Researcher: The target is a tetratricopeptide repeat protein from Bacteroidota, and the binder is a 92-residue minibinder.

Target sequence: MPTEDYLLKYLEKLSRVIAAMLGFRDSGFPEDALKMADGTYRELLNVDLKELTVEPTEKFSETIRKANYSASILDLLVQLTYETANAFEQNRQSAEAHSFYRKTLELYRLLNEKDKTFSFEREMRIGEINEKLL

Starting binder: MDDVIEVFEEGVDEILEEAGEDEAERGREFAEEALEILKVIIEKLEEKAEESGGGDDDDDDKAEIERKLMRAVSRFLSVFRSFLDALKKLQQ

Predicted structure:
Amino acid sequence: MPTEDYLLKYLEKLSRVIAAMLGFRDSGFPEDALKMADGTYRELLNVDLKELTVEPTEKFSETIRKANYSASILDLLVQLTYETANAFEQNRQSAEAHSFYRKTLELYRLLNEKDKTFSFEREMRIGEINEKLL
Amino acid sequence: MDDVIEVFEEGVDEILEEAGEDEAERGREFAEEALEILKVIIEKLEEKAEESGGGDDDDDDKAEIERKLMRAVSRFLSVFRSFLDALKKLQQ
């Protein structure tokens, strides 16, 4: 099925990038993590990090909603965006980090619309992000 | 550093044994690519330690590099397990 092949390809790509970004960030290389994120956003969303940073959260949300990603892919996009914010924060780019933390919260809102199952991890991370924005 | 790679490979083997045969081929491909990233991280950490200089701190630098690499391994294995779980659900 074409849709299932597409989902599998996105699942693989996002999972690999998230793992690599975590490794680079933990090792003290947030710039390498940001390079991975930039390439992934360009491939999957046809937009680079500079464009995403200044894009209003409402327009970002509309783009994601229109793409109608499955809950599984949307969850991975949440993780990608969260780790991008963390990488910006680690790289002392606070304004960019906050932009991506806000986008992460919006992605969680979209994910919660598609997946009503309660997740303690999701709620805990949402709380952590809200604290970083204070 | 051979110890870090061995830990990664043993963790991959354990996770693949728990996964289904249908997931194993893609799981191995994922693990091979993750290993390449781990090798890049090893290289960068060793370069950074060399730039800081040698001397009496060599053993402390190696221990810190190993701790960072073990965290990276743990992260890769966690994501790997999640990937295989998601792959299994997609194929059901």

Modeller: Every structure and every outcome we discuss is calculated, not measured, so whether any of these designs really binds is unknown.

Researcher: Take the triple mutant first: Arg26→Phe and Ile41→Ser on the binder's helix 2, with Val79→Phe on its helix 3. What did those residues touch?

Modeller: Arg26 lies against target Leu8 and forms a salt bridge with target Glu12. Ile41 nestles against target Gly23 and Phe24, and Val79 against target Ser15 and Ala19. The mutant is a far poorer predicted binder, so the starting design remains the current lead. The model no longer places any of the three new side chains reliably against the target. One inference is that a polar serine suits the greasy spot by Phe24 badly, but the three changes came together and none can be blamed alone.

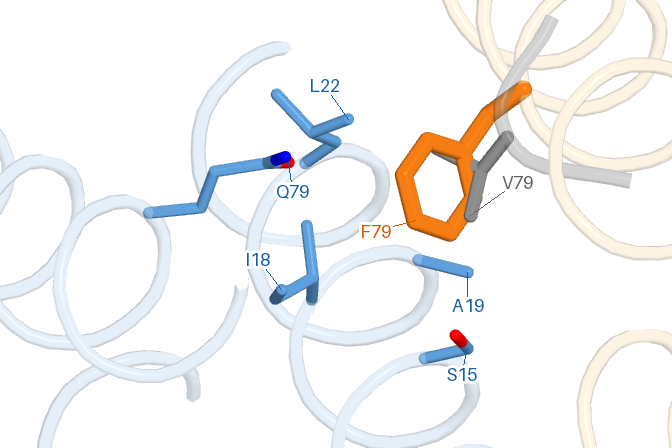
Val79→Phe, with the old side chain in gray, the new one in orange and target residues including Ser15, Ala19 and Leu22 in blue. In every panel, a dashed line is a polar contact in that particular model; the text goes by what most predictions agree on, which may be fewer bonds.

Researcher: Now a single change on helix 3, Leu87→Gly.

Modeller: Leu87 sits at the edge of the interface, making only light contact with target Leu8 and Leu11. Predicted binding is weaker without it, and the starting design stays in front. Gly87 is still near the same two leucines, but the salt bridge from binder Arg26 to target Glu12 disappears. Glycine has no side chain to offer a greasy surface and tends to loosen helices, which may be why.

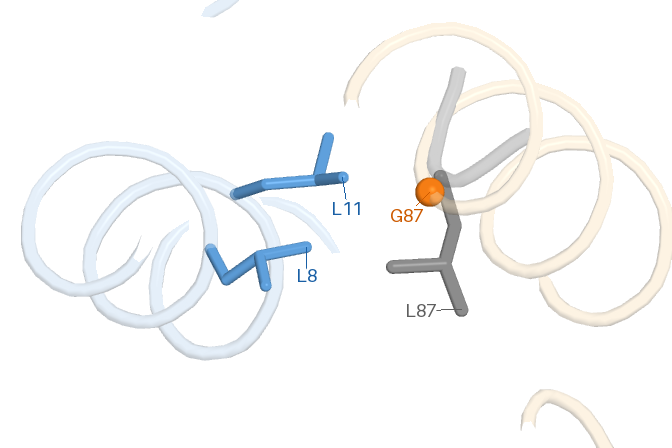
Leu87→Gly beside target Leu8 and Leu11.

Researcher: What about Phe83→His, also on helix 3?

Modeller: Phe83 covers target Leu11, Glu12 and Ser15. The change is predicted to be severely damaging, so it is not kept. His83 touches the same three residues and even adds a hydrogen bond to Ser15, while binder Lys44 loses its packing on target Asp32. Histidine is more polar than phenylalanine, so it is probably a weaker partner for Leu11, and the extra hydrogen bond doesn't make up for that.

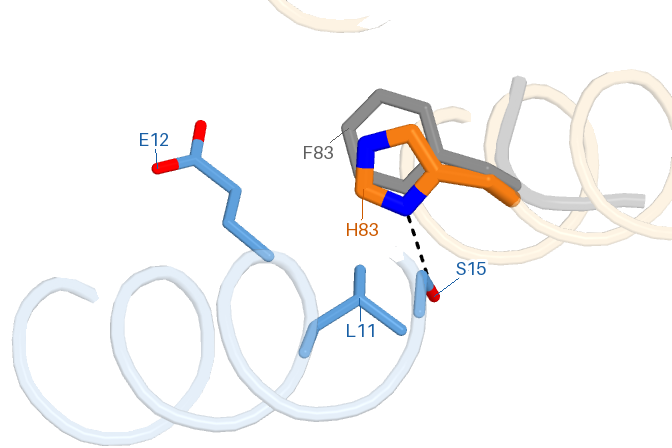
Phe83→His against target Leu11, Glu12 and Ser15.

Researcher: Back to helix 2, with Arg26→Tyr alone. Arg26 is the residue with both the Leu8 contact and the Glu12 salt bridge.

Modeller: This one is predicted to be tolerated: affinity comes out about the same, and the lead doesn't change. Tyr26 still rests on target Leu8 but gives up the salt bridge, and binder Glu33 now has the like charge of target Glu12 nearby. Perhaps the aromatic ring's contact with Leu8 compensates for the lost charge pair.

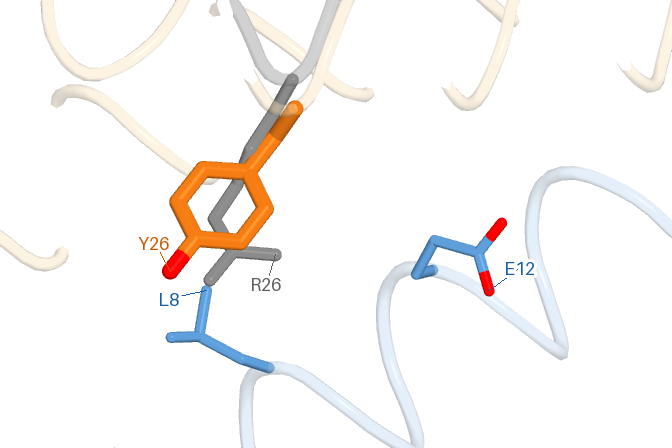
Arg26→Tyr near target Leu8 and Glu12.

Researcher: Further along helix 2, Lys48→Arg. Lys48 packs against target Phe29, in a loop.

Modeller: Predicted affinity is higher, and this mutant becomes the current lead. Arg48 keeps the Phe29 contact and adds a hydrogen bond from its side chain to the backbone of target Gly28. Both residues are positively charged, but arginine has more hydrogen-bonding groups, which plausibly helps it hold the loop.

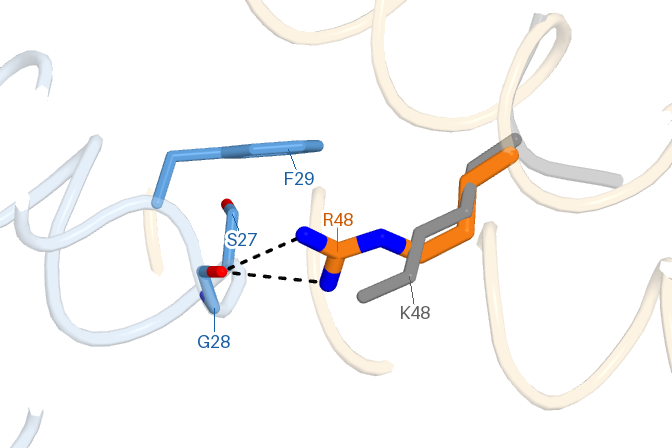
Lys48→Arg at the target loop, with Ser27, Gly28 and Phe29 drawn.

Researcher: With Arg48 in place, try Phe30→Tyr on helix 2. What does Phe30 do?

Modeller: It packs on target Ser15 and Arg16. The change is predicted to be very damaging, and Phe30 stays. On paper Tyr30 looks fine: it keeps both contacts and hydrogen-bonds to the backbone of Ser15. Binder Glu33 does end up near the like charge of target Glu12, but the contacts don't really account for so large a drop. The added hydroxyl may simply be unwelcome in a spot that suits a plain ring.

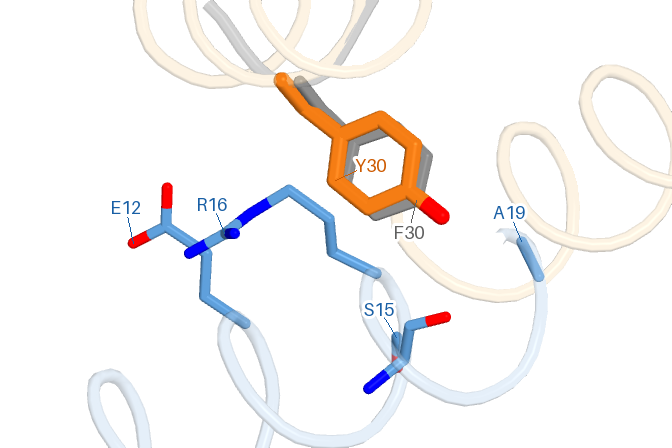
Phe30→Tyr, with target Glu12, Ser15, Arg16 and Ala19 drawn.

Researcher: And Arg26→Val, at the position where tyrosine was tried?

Modeller: Again, the residue being replaced packs on target Leu8 and pairs with target Glu12. The valine mutant is a poorer predicted binder, and the current lead keeps Arg26. Val26 has no lasting contact with the target at all. It is short and uncharged, so it probably can't reach Leu8 as arginine and tyrosine do.

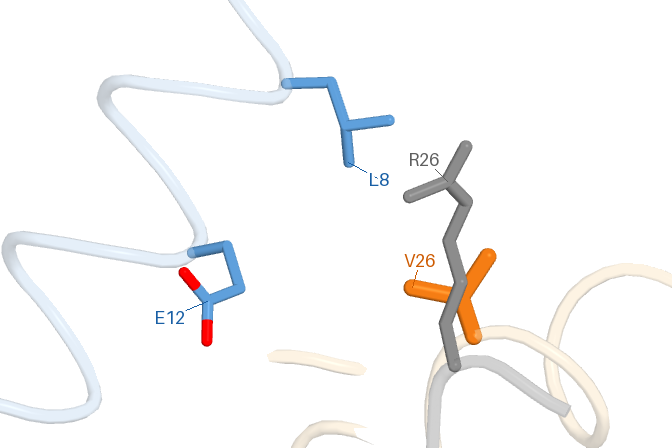
Arg26→Val near target Leu8 and Glu12.

Researcher: On helix 3, Ala72→Val. Alanine is small; does it touch anything?

Modeller: Only lightly, at target Gly23 and Ser27. The change is predicted to be advantageous, and the Val72 mutant takes over as the current lead, with Arg48 retained. Val72 now packs firmly on Gly23. Glycine leaves open space on the target's surface, and a slightly larger greasy side chain seems able to use it.

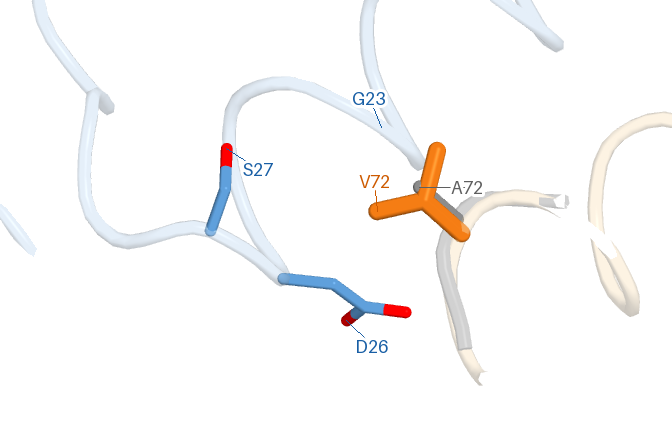
Ala72→Val facing target Gly23, Asp26 and Ser27.

Researcher: Now three changes on helix 3 at once: Arg71→Lys, Arg75→Asp and Phe76→Met.

Modeller: Arg71 just grazes target Asp26. Arg75 packs on target Leu22 and has a salt bridge with Asp26, and Phe76 packs on target Ala19 and Gly23. Predicted binding is stronger for the triple mutant, which becomes the current lead. Lys71 now packs on Asp26. Asp75 keeps Leu22 but puts a negative charge near Asp26, and Met76 makes only slight contact with Ala19. Elsewhere, binder Phe30 gains contact with Ala19, while Val40 loses target Phe24. The local contacts look mixed, so they don't explain the gain, and it can't be assigned to any one change.

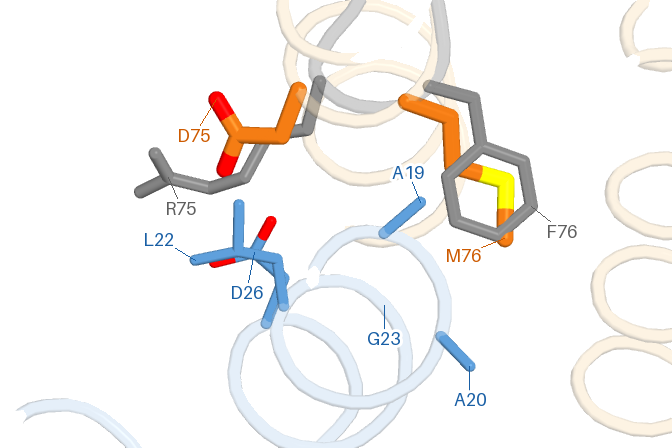
Arg75→Asp and Phe76→Met, with target Ala19, Ala20, Leu22, Gly23 and Asp26 drawn.

Researcher: From that lead, Glu33→Leu on helix 2. Glu33 packs on target Arg16 and forms a salt bridge with it.

Modeller: Predicted affinity is essentially unchanged, and Glu33 stays. Leu33 still packs on Arg16 without the salt bridge, and binder Phe30 loses its contact with Ala19. Leucine's greasy contact with the long arginine side chain may offset the missing charge pair.

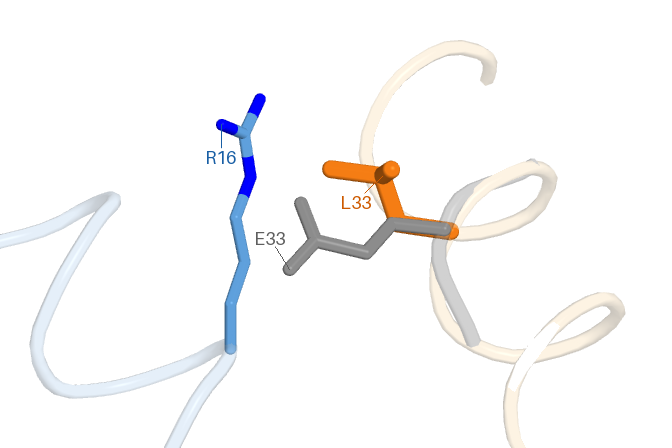
Glu33→Leu against target Arg16.

Researcher: Near the end of helix 3, Leu90→Val?

Modeller: Leu90 packs on target Leu7 and Leu8. The change is predicted to be neutral, and the lead stands. Val90 packs on target Glu4 and Leu8 instead, so the contact shifts rather than vanishes. Its greasy character is kept, which is probably what counts here.

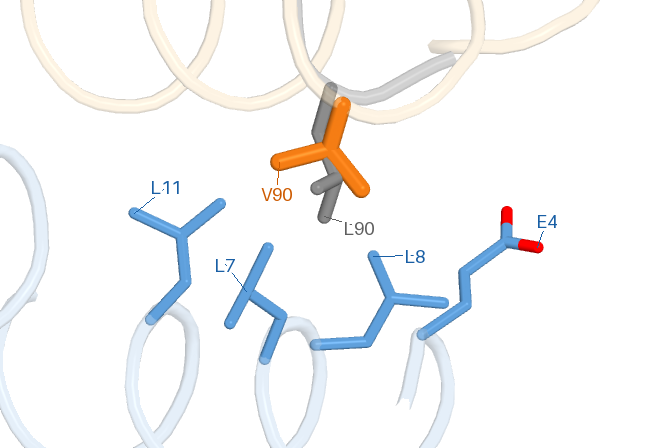
Leu90→Val among target Glu4, Leu7, Leu8 and Leu11.

Researcher: Same position, larger side chain: Leu90→Phe, replacing the same contacts with Leu7 and Leu8.

Modeller: The phenylalanine mutant matches the current lead in predicted affinity and doesn't displace it. Phe90 packs on target Leu7 but no longer on Leu8. The spot seems to accept greasy side chains of several sizes.

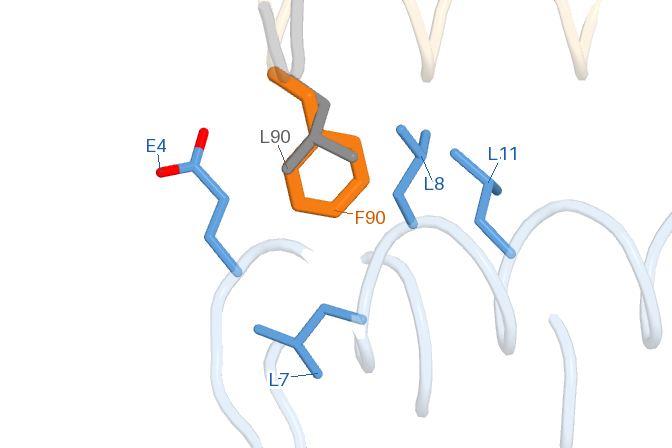
Leu90→Phe among target Glu4, Leu7, Leu8 and Leu11.

Researcher: Arg26→Lys keeps the positive charge by target Leu8 and Glu12. How does it fare?

Modeller: It is predicted to be tolerated, with no real difference, so Arg26 remains. Lys26 packs on both Leu8 and Glu12 and preserves the salt bridge. With the same charge and a similar length, it likely does much the same job.

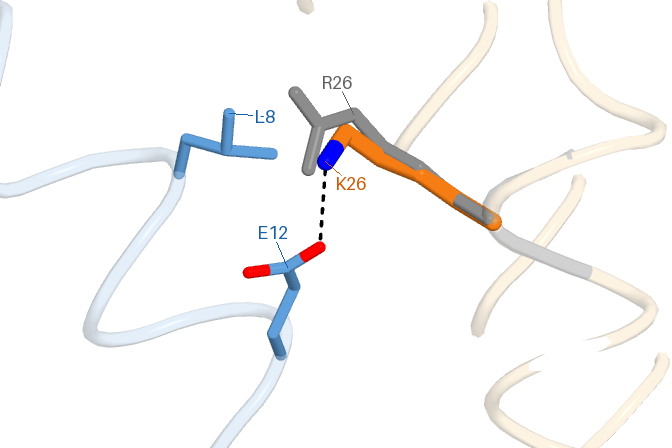
Arg26→Lys near target Leu8 and Glu12.

Researcher: Arg26→Tyr was tried on the starting design. What happens on the current lead, where Arg26 has the same two partners?

Modeller: Predicted binding is again about equal, and the lead is kept. Tyr26 packs on Leu8 and, this time, on Glu12 as well, though without a salt bridge. As before, contact from the ring probably stands in for the charge pair.

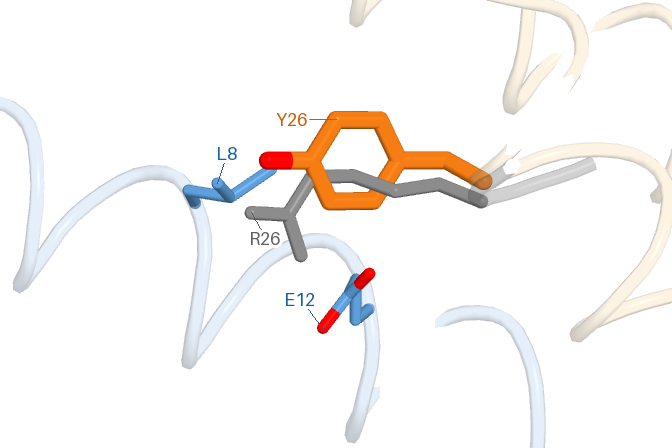
Arg26→Tyr on the later lead, near target Leu8 and Glu12.

Researcher: Now a helix 2 triple mutant: Phe30→Tyr, Glu33→Ala and Arg48→Pro.

Modeller: In the current lead, Phe30 packs on target Ser15, Arg16 and Ala19. Glu33 has its contact and salt bridge with Arg16, and Arg48 holds Phe29 and the Gly28 backbone. Predicted affinity is far lower, and all three changes are dropped. Tyr30 hydrogen-bonds to the Ser15 backbone but loses Ala19, Ala33 keeps only packing on Arg16, and Pro48 has no steady contact. Binder Glu29 also loses a salt bridge with Arg16. Proline commonly disrupts helices, which may contribute, but the trio can't be untangled.

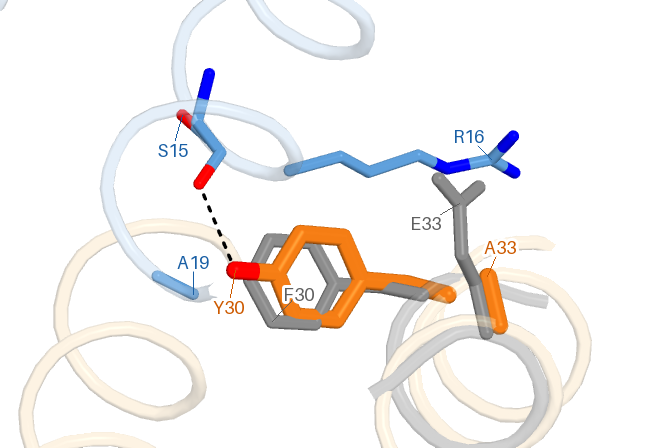
Phe30→Tyr and Glu33→Ala near target Ser15, Arg16 and Ala19.

Researcher: And Glu29→Arg on helix 2 with Met76→Phe and Asp85→Arg on helix 3?

Modeller: Glu29 pairs with target Arg16 but sits near the like charge of Glu12. Met76 brushes Ala19, and Asp85 has no steady contact. The mutant is predicted to bind about as well as the current lead, which stays. Arg29 only skims Glu12, Phe76 packs on Ala19 and Gly23, and Arg85 still touches nothing steadily. Binder Phe30 loses Ala19 and Ile37 loses Phe24, so gains and losses may cancel.

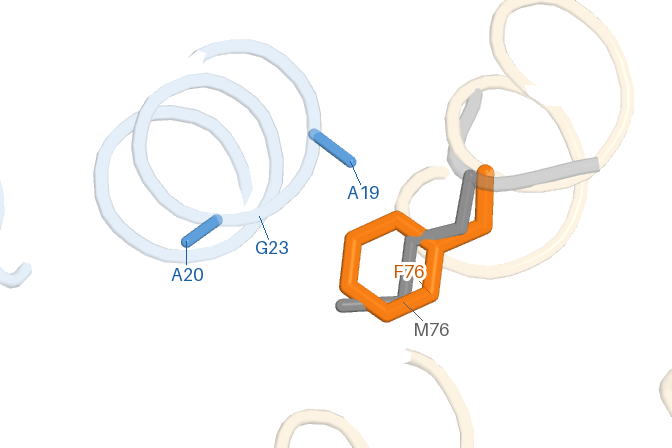
Met76→Phe, with target Ala19, Ala20 and Gly23 drawn.

Researcher: So which design is best overall?

Modeller: The one carrying Lys48→Arg, Ala72→Val, Arg71→Lys, Arg75→Asp and Phe76→Met. Its predicted affinity is far higher than the starting design's.

Final binder: MDDVIEVFEEGVDEILEEAGEDEAERGREFAEEALEILKVIIEKLEERAEESGGGDDDDDDKAEIERKLMKVVSDMLSVFRSFLDALKKLQQ

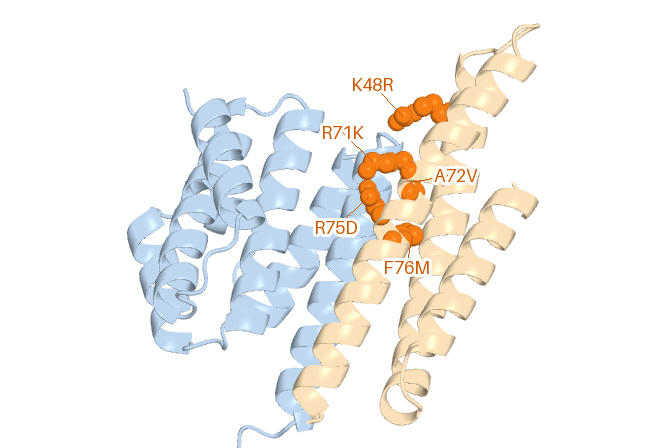
The whole final complex, target in pale blue and binder in pale orange, with the side chains that differ from the start as orange spheres.

Researcher: What does this target want from a binder?

Modeller: The predictions favor a greasy core with charged residues around it. Phe83, over target Leu11 and Ser15, and Phe30, by Ser15 and Arg16, should stay phenylalanine: histidine at 83 and tyrosine at 30 were each very costly alone, despite new hydrogen bonds. Leu87 is worth keeping over glycine, and position 90 accepts leucine, valine or phenylalanine.

Position 26 needs a side chain that reaches Leu8. Arginine, lysine and tyrosine all serve, so the salt bridge to Glu12 looks optional, while valine falls short. At 33, glutamate and leucine are equivalent. Arginine at 48 suits the Gly28–Phe29 loop, and valine at 72 fills space by Gly23.

The changes at 71, 75 and 76 helped as a group, so their separate worth is unknown. Avoid adding polarity to the greasy core, and be wary of serine at 41 or proline at 48, though each was tested only alongside other changes.